The target is a GrpB family protein from Akkermansia.

Target sequence: MSSRLPDESALPSMNLEELWRLFPVILSDPRPEWAEIYRREKDALESAVPGHCIRRLSHFGSTSVPGLAAKPTIDILLEVGPDSLVFEIPFLVEKCGYREMHRDQEQMRLVLVKGYTEKGFRGQAFHLHVRPWRDWDELYFRDYLAAHPEEARKYAALKRSLKEKFEFNRDAYTEGKTELITAMTRRAREEMPGRYVP

Starting binder, a 76-residue minibinder: MERLRRLLRRYLSGDFDPEDFFAILEALYQVAKETGDERFRAVVEERLGKEGEFPFTREEVEALIRRLDEVERRRR

Every structure described here is a computer model of the target and binder together, and every binding outcome is a prediction drawn from such models, not a laboratory measurement.

Round 1 makes the change p.Leu48Asn in the binder's third helix, and predicted affinity decreases sharply against the incumbent, which at this point is the starting design. In the incumbent, Leu48 rests against target residues Met14 and Phe23. The variant has no reliably modelled pose, so its new contacts cannot be read. A likely reason is that asparagine puts a polar group where a greasy side chain met greasy neighbors. The incumbent stays.

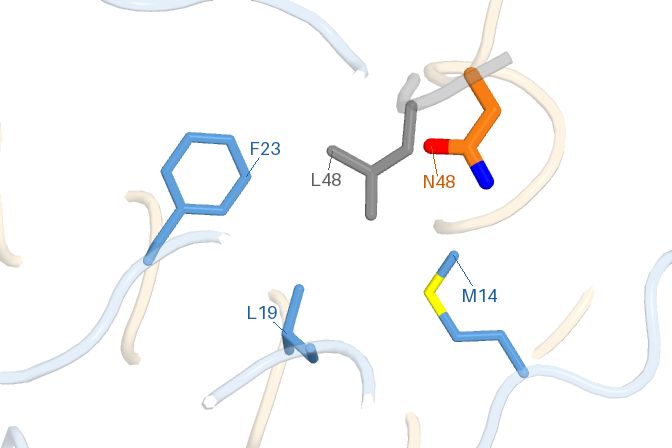
Close-up of p.Leu48Asn laid onto the earlier design's pose, with the old side chain gray, the new one orange, and target residues Met14, Leu19 and Phe23 blue. Dashes in these pictures mark polar contacts in a single prediction; only those that persist from model to model count as bonds in the text.

Round 2 tests p.Ala23Val in the binder's second helix. The variant is strongly disfavored by the calculation. Ala23 makes only slight contact with Arg170 and Asp171 of the target, and the model does not place the variant with confidence. Valine is bulkier than alanine, so crowding against the target is a plausible cause, though not one the contacts can confirm. The incumbent is unchanged.

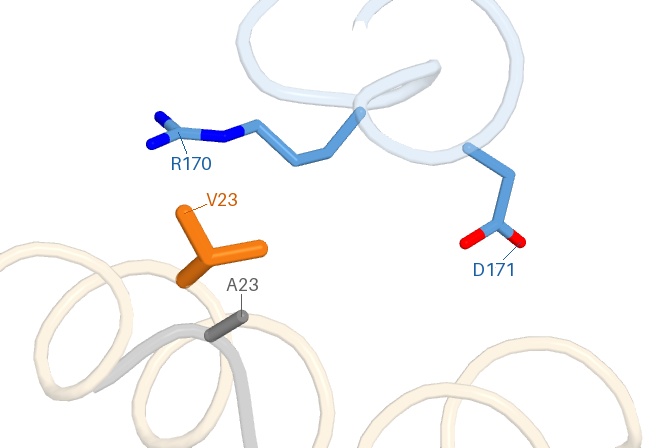
Close-up of p.Ala23Val beside target residues Arg170 and Asp171.

Round 3 combines p.Asp15Arg, in the loop after the first helix, with p.Glu38Leu in the third helix. The pair is predicted to bind much worse than the incumbent. Neither original residue holds a steady contact with the target, and the variant's placement is too uncertain to show what the new ones do. Both changes remove a negative charge, but the contacts do not explain the size of the loss or divide it between them. The incumbent carries on.

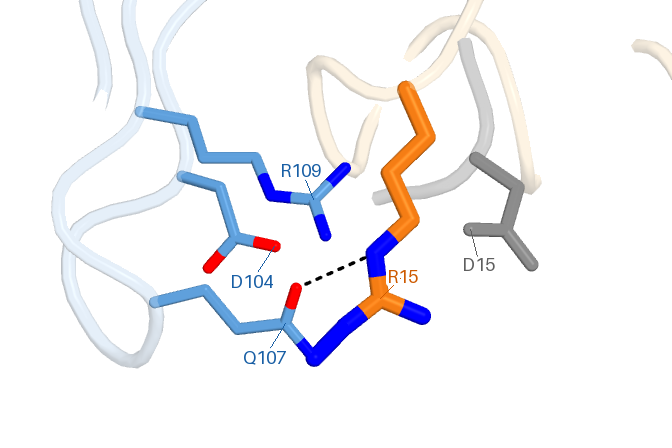
Close-up of p.Asp15Arg with target residues Asp104, Gln107 and Arg109.

Round 4 pairs p.Glu46Val in the third helix with p.Phe54Ala in the loop that follows it, and the result underperforms the incumbent badly in silico. Glu46 has no steady partner on the target, whereas Phe54 lies against Arg99, Met101 and Tyr116. Alanine is far smaller than phenylalanine and probably gives up most of that contact, but the two changes are not separated and no dependable pose emerges. Neither is kept.

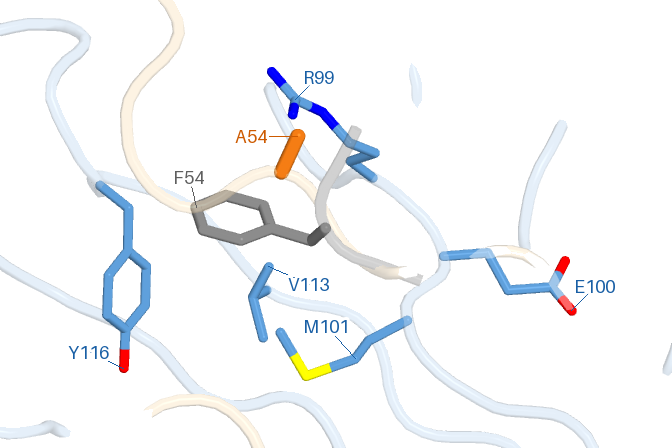
Close-up of p.Phe54Ala with target residues Arg99, Glu100, Met101, Val113 and Tyr116.

Round 5 brings in p.Asp15Glu and p.Gly52Asp, both in loops, and predicted affinity falls steeply. Asp15 has no steady target contact, and Gly52 only grazes Arg99 of the target. An aspartate near that arginine might be expected to help by charge, so simple attraction does not account for the result, and the uncertain model of the variant offers no other explanation. The incumbent remains in place.

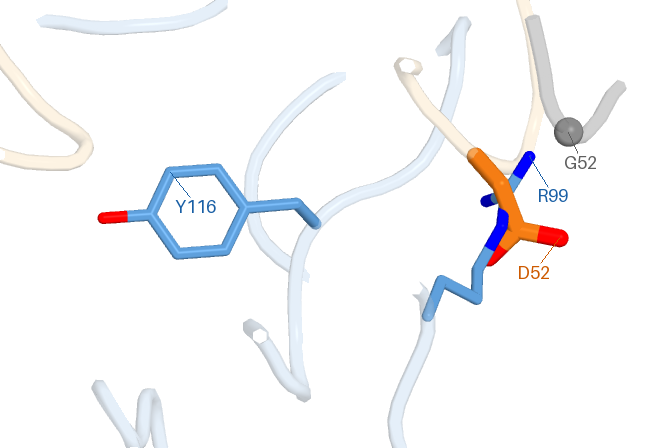
Close-up of p.Gly52Asp laid onto the earlier design's pose, with target residues Arg99 and Tyr116.

Round 6 has a single change, p.Tyr11Arg, in the binder's first helix. It is predicted to bind worse than the incumbent. Tyr11 sits against His102 of the target, and its backbone also hydrogen-bonds to that residue. The variant's own contacts are not resolved. Arginine brings a positive charge and lacks an aromatic ring, which may suit the space beside His102 less well. The incumbent holds.

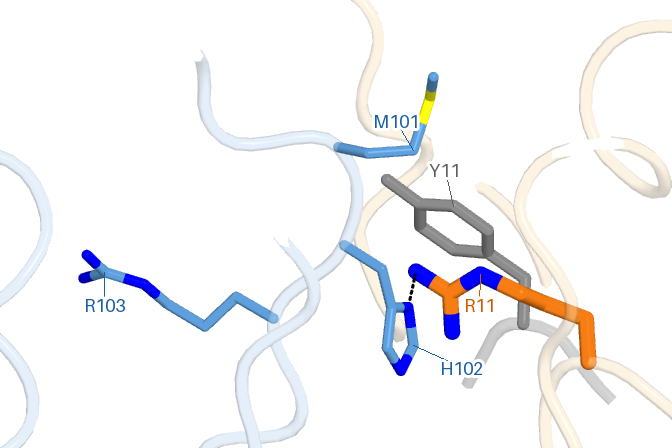
Close-up of p.Tyr11Arg with target residues Met101, His102 and Arg103.

Round 7 joins p.Glu26Met in the second helix to p.Phe54Ala in the loop after the third. The calculation disfavors the pair heavily. In the incumbent, Glu26 forms a salt bridge with Arg170 of the target, hydrogen-bonds to Trp20, and lies along Leu16 and Leu19. Methionine has no charge to offer the arginine, and alanine again shrinks the ring at position 54. Either could contribute, and the poorly defined pose does not say which. The incumbent survives.

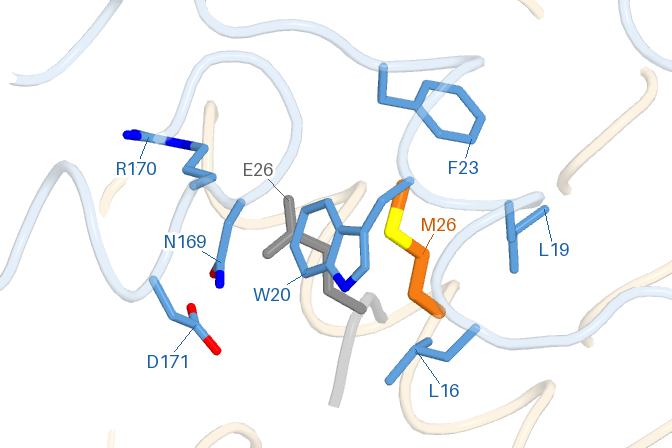
Close-up of p.Glu26Met with target residues Leu16, Leu19, Trp20, Phe23, Asn169, Arg170 and Asp171.

Round 8 changes the first and third helices together, with p.Arg10Ser and p.Leu48Asp, and lands far below the incumbent in predicted affinity. Arg10 makes only marginal contact with the target's Asp171, while Leu48 covers Met14 and Phe23. Aspartate places a charge against those nonpolar residues, a probable penalty, though the loss of Arg10's positive charge near an acid may matter too. The model gives no firm pose for the variant, and the incumbent stands.

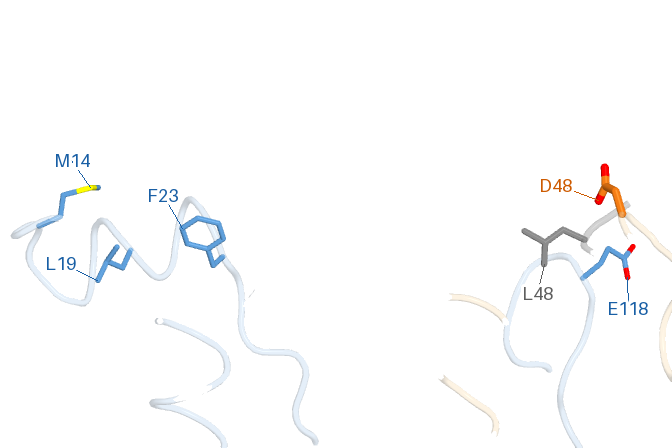
Close-up of p.Leu48Asp with target residues Met14, Leu19, Phe23 and Glu118.

Round 9 is p.Glu46Asp alone, in the third helix, and the variant is predicted to bind much worse. This is a mild substitution: the charge is the same and the side chain is only a little shorter. Glu46 also has no steady contact with the target. Nothing in the interface explains so large a drop, and the variant's pose is itself in doubt. The incumbent is retained.

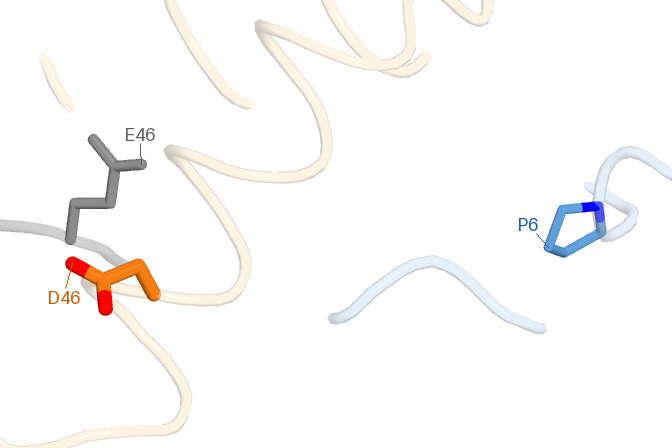
Close-up of p.Glu46Asp with target residue Pro6.

Round 10 alters two neighbors on the second helix, p.Glu26Lys and p.Gln30Glu, and predicted affinity decreases. Glu26 pairs with Arg170 of the target, and Gln30 rests on Leu16. Lysine reverses the charge at position 26, so it would be expected to repel Arg170 rather than attract it. Any part played by Gln30 stays hidden, because the variant is not modelled confidently. The incumbent is not replaced.

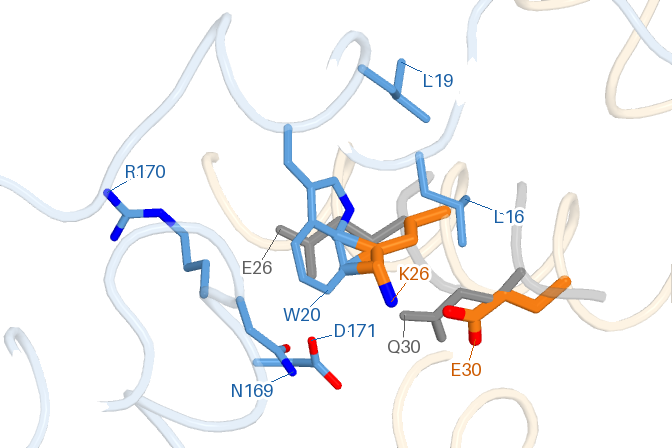
Close-up of p.Glu26Lys and p.Gln30Glu with target residues Leu16, Leu19, Trp20, Asn169, Arg170 and Asp171.

Round 11 couples p.Tyr11Phe in the first helix with p.Lys50Leu in the loop after the third, and it underperforms by a wide margin in silico. Phenylalanine keeps the aromatic ring that faces the target's His102 but drops tyrosine's hydroxyl. Lys50 has no steady target contact to lose. With both changed and no trustworthy pose, the cause of the drop remains open. The incumbent continues.

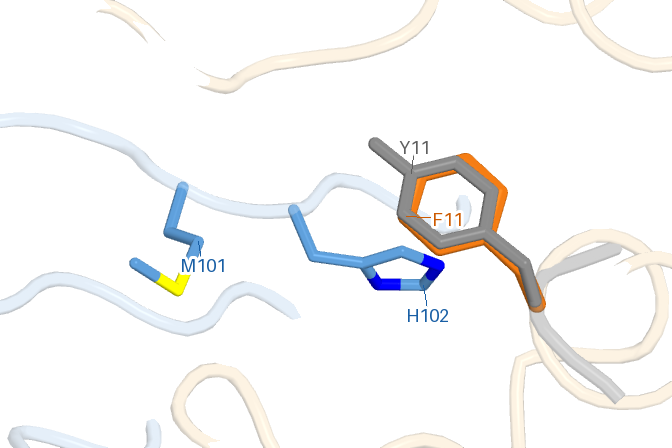
Close-up of p.Tyr11Phe laid onto the earlier design's pose, with target residues Met101 and His102.

Round 12 sets p.Arg10Ile in the first helix alongside p.Phe16Ala in the loop that follows, and the calculation strongly disfavors the result. Phe16 covers Met101, His102 and Val111 of the target, while Arg10 lightly touches Asp171. Alanine is much smaller than phenylalanine, and isoleucine cannot offer Asp171 a positive charge. Both losses are plausible contributors, but the variant's pose is unclear and the round does not separate them. The incumbent is kept.

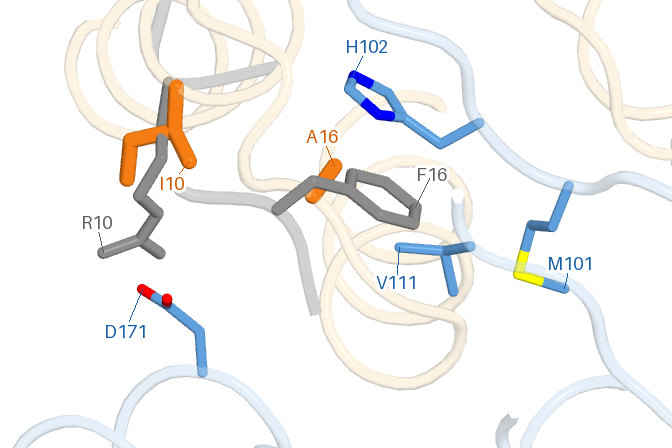
Close-up of p.Phe16Ala and p.Arg10Ile laid onto the earlier design's pose, with target residues Met101, His102, Val111 and Asp171.

Round 13 isolates position 26 with p.Glu26Asp, and the variant is predicted to bind worse than the incumbent. The negative charge that pairs with the target's Arg170 is still present, but aspartate is shorter than glutamate. It may therefore reach Arg170 and Trp20 less well, although the model does not settle on a pose that could show this. The incumbent keeps its place.

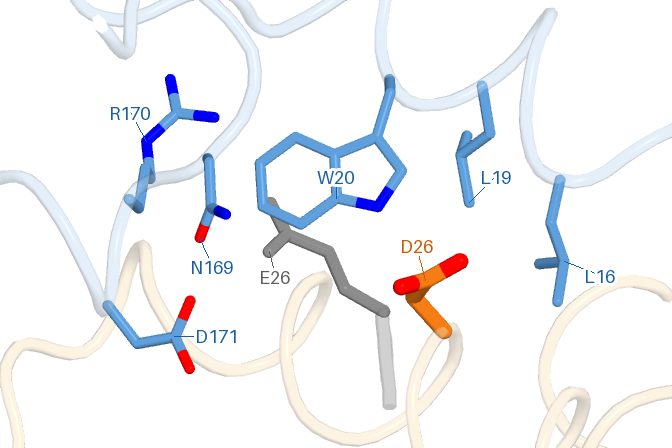
Close-up of p.Glu26Asp with target residues Leu16, Leu19, Trp20, Asn169, Arg170 and Asp171.

Round 14 introduces p.Asp17Pro and p.Glu53Met, both in loops, and predicted affinity is essentially unchanged. Neither original residue has a steady contact. In the variant, Pro17 meets Thr174 of the target and Met53 meets Phe23, while the binder's unchanged Asp20 gains contacts with Arg170 and Thr174. The pose shifts, however, and Phe16 loses Met101, His102 and Val111. These gains and losses may roughly cancel. With no clear advantage, the incumbent stays.

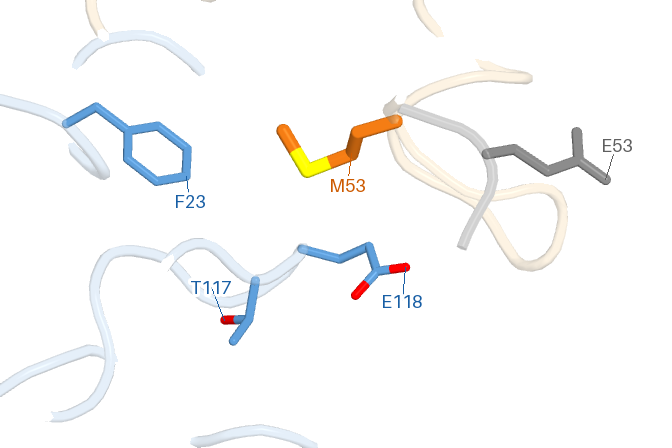
Close-up of p.Glu53Met, with the old binder laid onto the new pose, and target residues Phe23, Thr117 and Glu118.

Round 15 changes two residues of the second helix, p.Phe22Tyr and p.Glu26His, and the pair is predicted to bind worse. Phe22 nestles among Phe23, Met101, Tyr116 and Arg170 of the target. Tyrosine adds a polar hydroxyl there, and histidine lacks glutamate's negative charge for Arg170. Either may be at fault, and the variant's contacts are not defined well enough to choose. The incumbent endures.

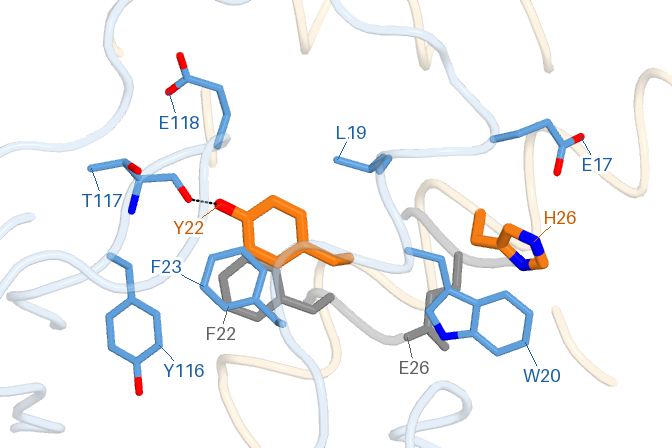
Close-up of p.Phe22Tyr and p.Glu26His with target residues Glu17, Leu19, Trp20, Phe23, Tyr116, Thr117 and Glu118.

Round 16 places p.Leu25Lys in the second helix and p.Leu48Phe in the third, and predicted affinity drops severely. Leu25 lies on Leu19 of the target, and Leu48 on Met14 and Phe23. Lysine brings a charge to a nonpolar contact, while phenylalanine stays nonpolar but is larger than leucine. The charge is the more obvious liability, yet the two effects are not separated and the pose is unreliable. The incumbent is untouched.

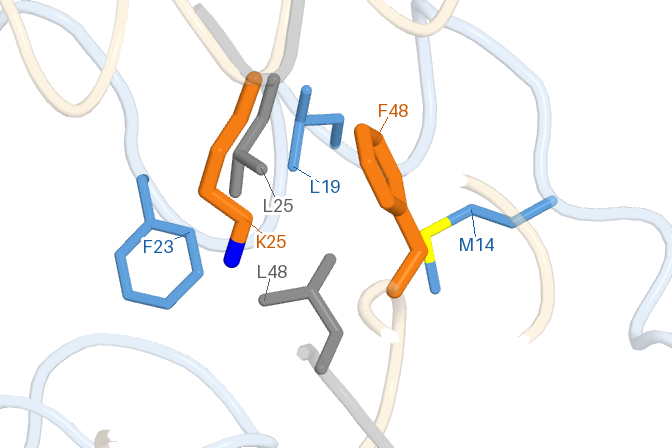
Close-up of p.Leu48Phe and p.Leu25Lys laid onto the earlier design's pose, with target residues Met14, Leu19 and Phe23.

Round 17 consists of p.Pro55Lys, in the loop after the third helix, and it outperforms the incumbent by a wide margin in silico. Pro55 rests on Glu100 and Met101 of the target. Lys55 still lies against Met101 and now forms a salt bridge with Glu100, while the neighboring Phe54 gains contact with Thr117. The new pairing of opposite charges is the likeliest source of the gain. This variant becomes the incumbent, so Lys55 is carried forward.

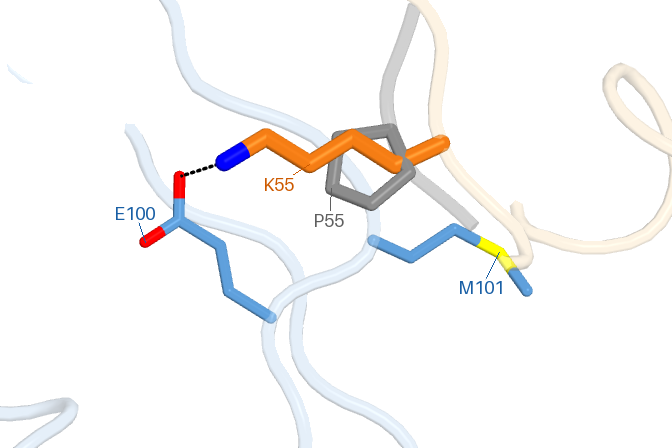
Close-up of p.Pro55Lys with target residues Glu100 and Met101.

Round 18 adds p.Tyr11Trp in the first helix and p.Glu51Pro in the loop after the third, and the pair is favored by the calculation over the Lys55 design. Trp11 keeps the packing and the backbone hydrogen bond to the target's His102, but the tyrosine side chain's hydrogen bond to the backbone of Met101 is gone. Pro51 touches the target only lightly. The pose also shifts: Phe22 gains Leu19 but gives up Met101, Tyr29 trades Asn15 for Leu11, Arg41 reaches Leu11, and Arg10 loses its salt bridge with Glu175. Added nonpolar contact may outweigh the lost polar ones, but the round does not show which change matters more. Both are carried forward, and this variant replaces the incumbent.

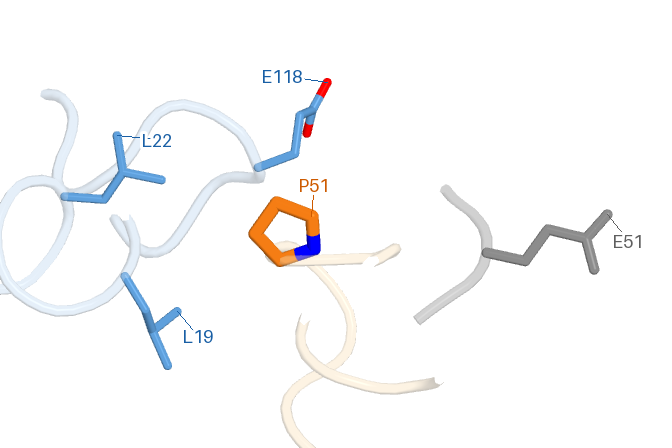
Close-up of p.Glu51Pro, with the old binder laid onto the new pose, and target residues Leu19, Leu22 and Glu118.

The overall best design is therefore the starting binder with p.Tyr11Trp, p.Glu51Pro and p.Pro55Lys, and it is predicted to bind far better than the start.

Final binder: MERLRRLLRRWLSGDFDPEDFFAILEALYQVAKETGDERFRAVVEERLGKPGEFKFTREEVEALIRRLDEVERRRR

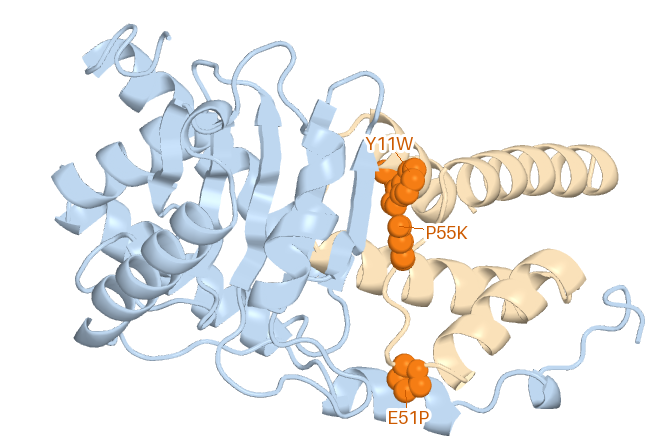
The whole final complex, with the target pale blue, the binder pale orange, and the side chains that differ from the start shown as orange spheres.

Taken together, the predictions favor a binder that matches a greasy patch on this target and meets the charged residues around it with opposite charges. The clearest lesson is at position 55, where a lysine facing the target's Glu100 brings a large predicted gain on its own. At position 26, they favor glutamate, facing Arg170 and Trp20: the shorter aspartate is worse even alone, and methionine, lysine and histidine all do worse in combination with other changes. Arg10, near Asp171, fits the same charge pattern, but its replacements are only tested in pairs.

Position 48 calls for leucine against the target's nonpolar helix and Phe23. Asparagine alone is much worse, and aspartate and phenylalanine fare no better in pairs. Position 23 appears to want a small side chain, since valine alone is heavily disfavored. Large aromatics seem to suit positions 16, 22 and 54, though each is tested only alongside another change, and the near-neutral round in which Phe16 loses its contacts is a caution against treating that residue as indispensable. At position 11, beside His102, tryptophan appears in the best design and arginine alone is worse. Phenylalanine does poorly in a pair, so an aromatic ring by itself may not be enough.

What the predictions advise against is polar or charged groups pressed onto the greasy patch, and lost or reversed charge opposite Arg170. They also urge care away from the interface: Glu46 has no steady target contact, yet even its change to aspartate is predicted to be costly, for reasons the contacts do not reveal.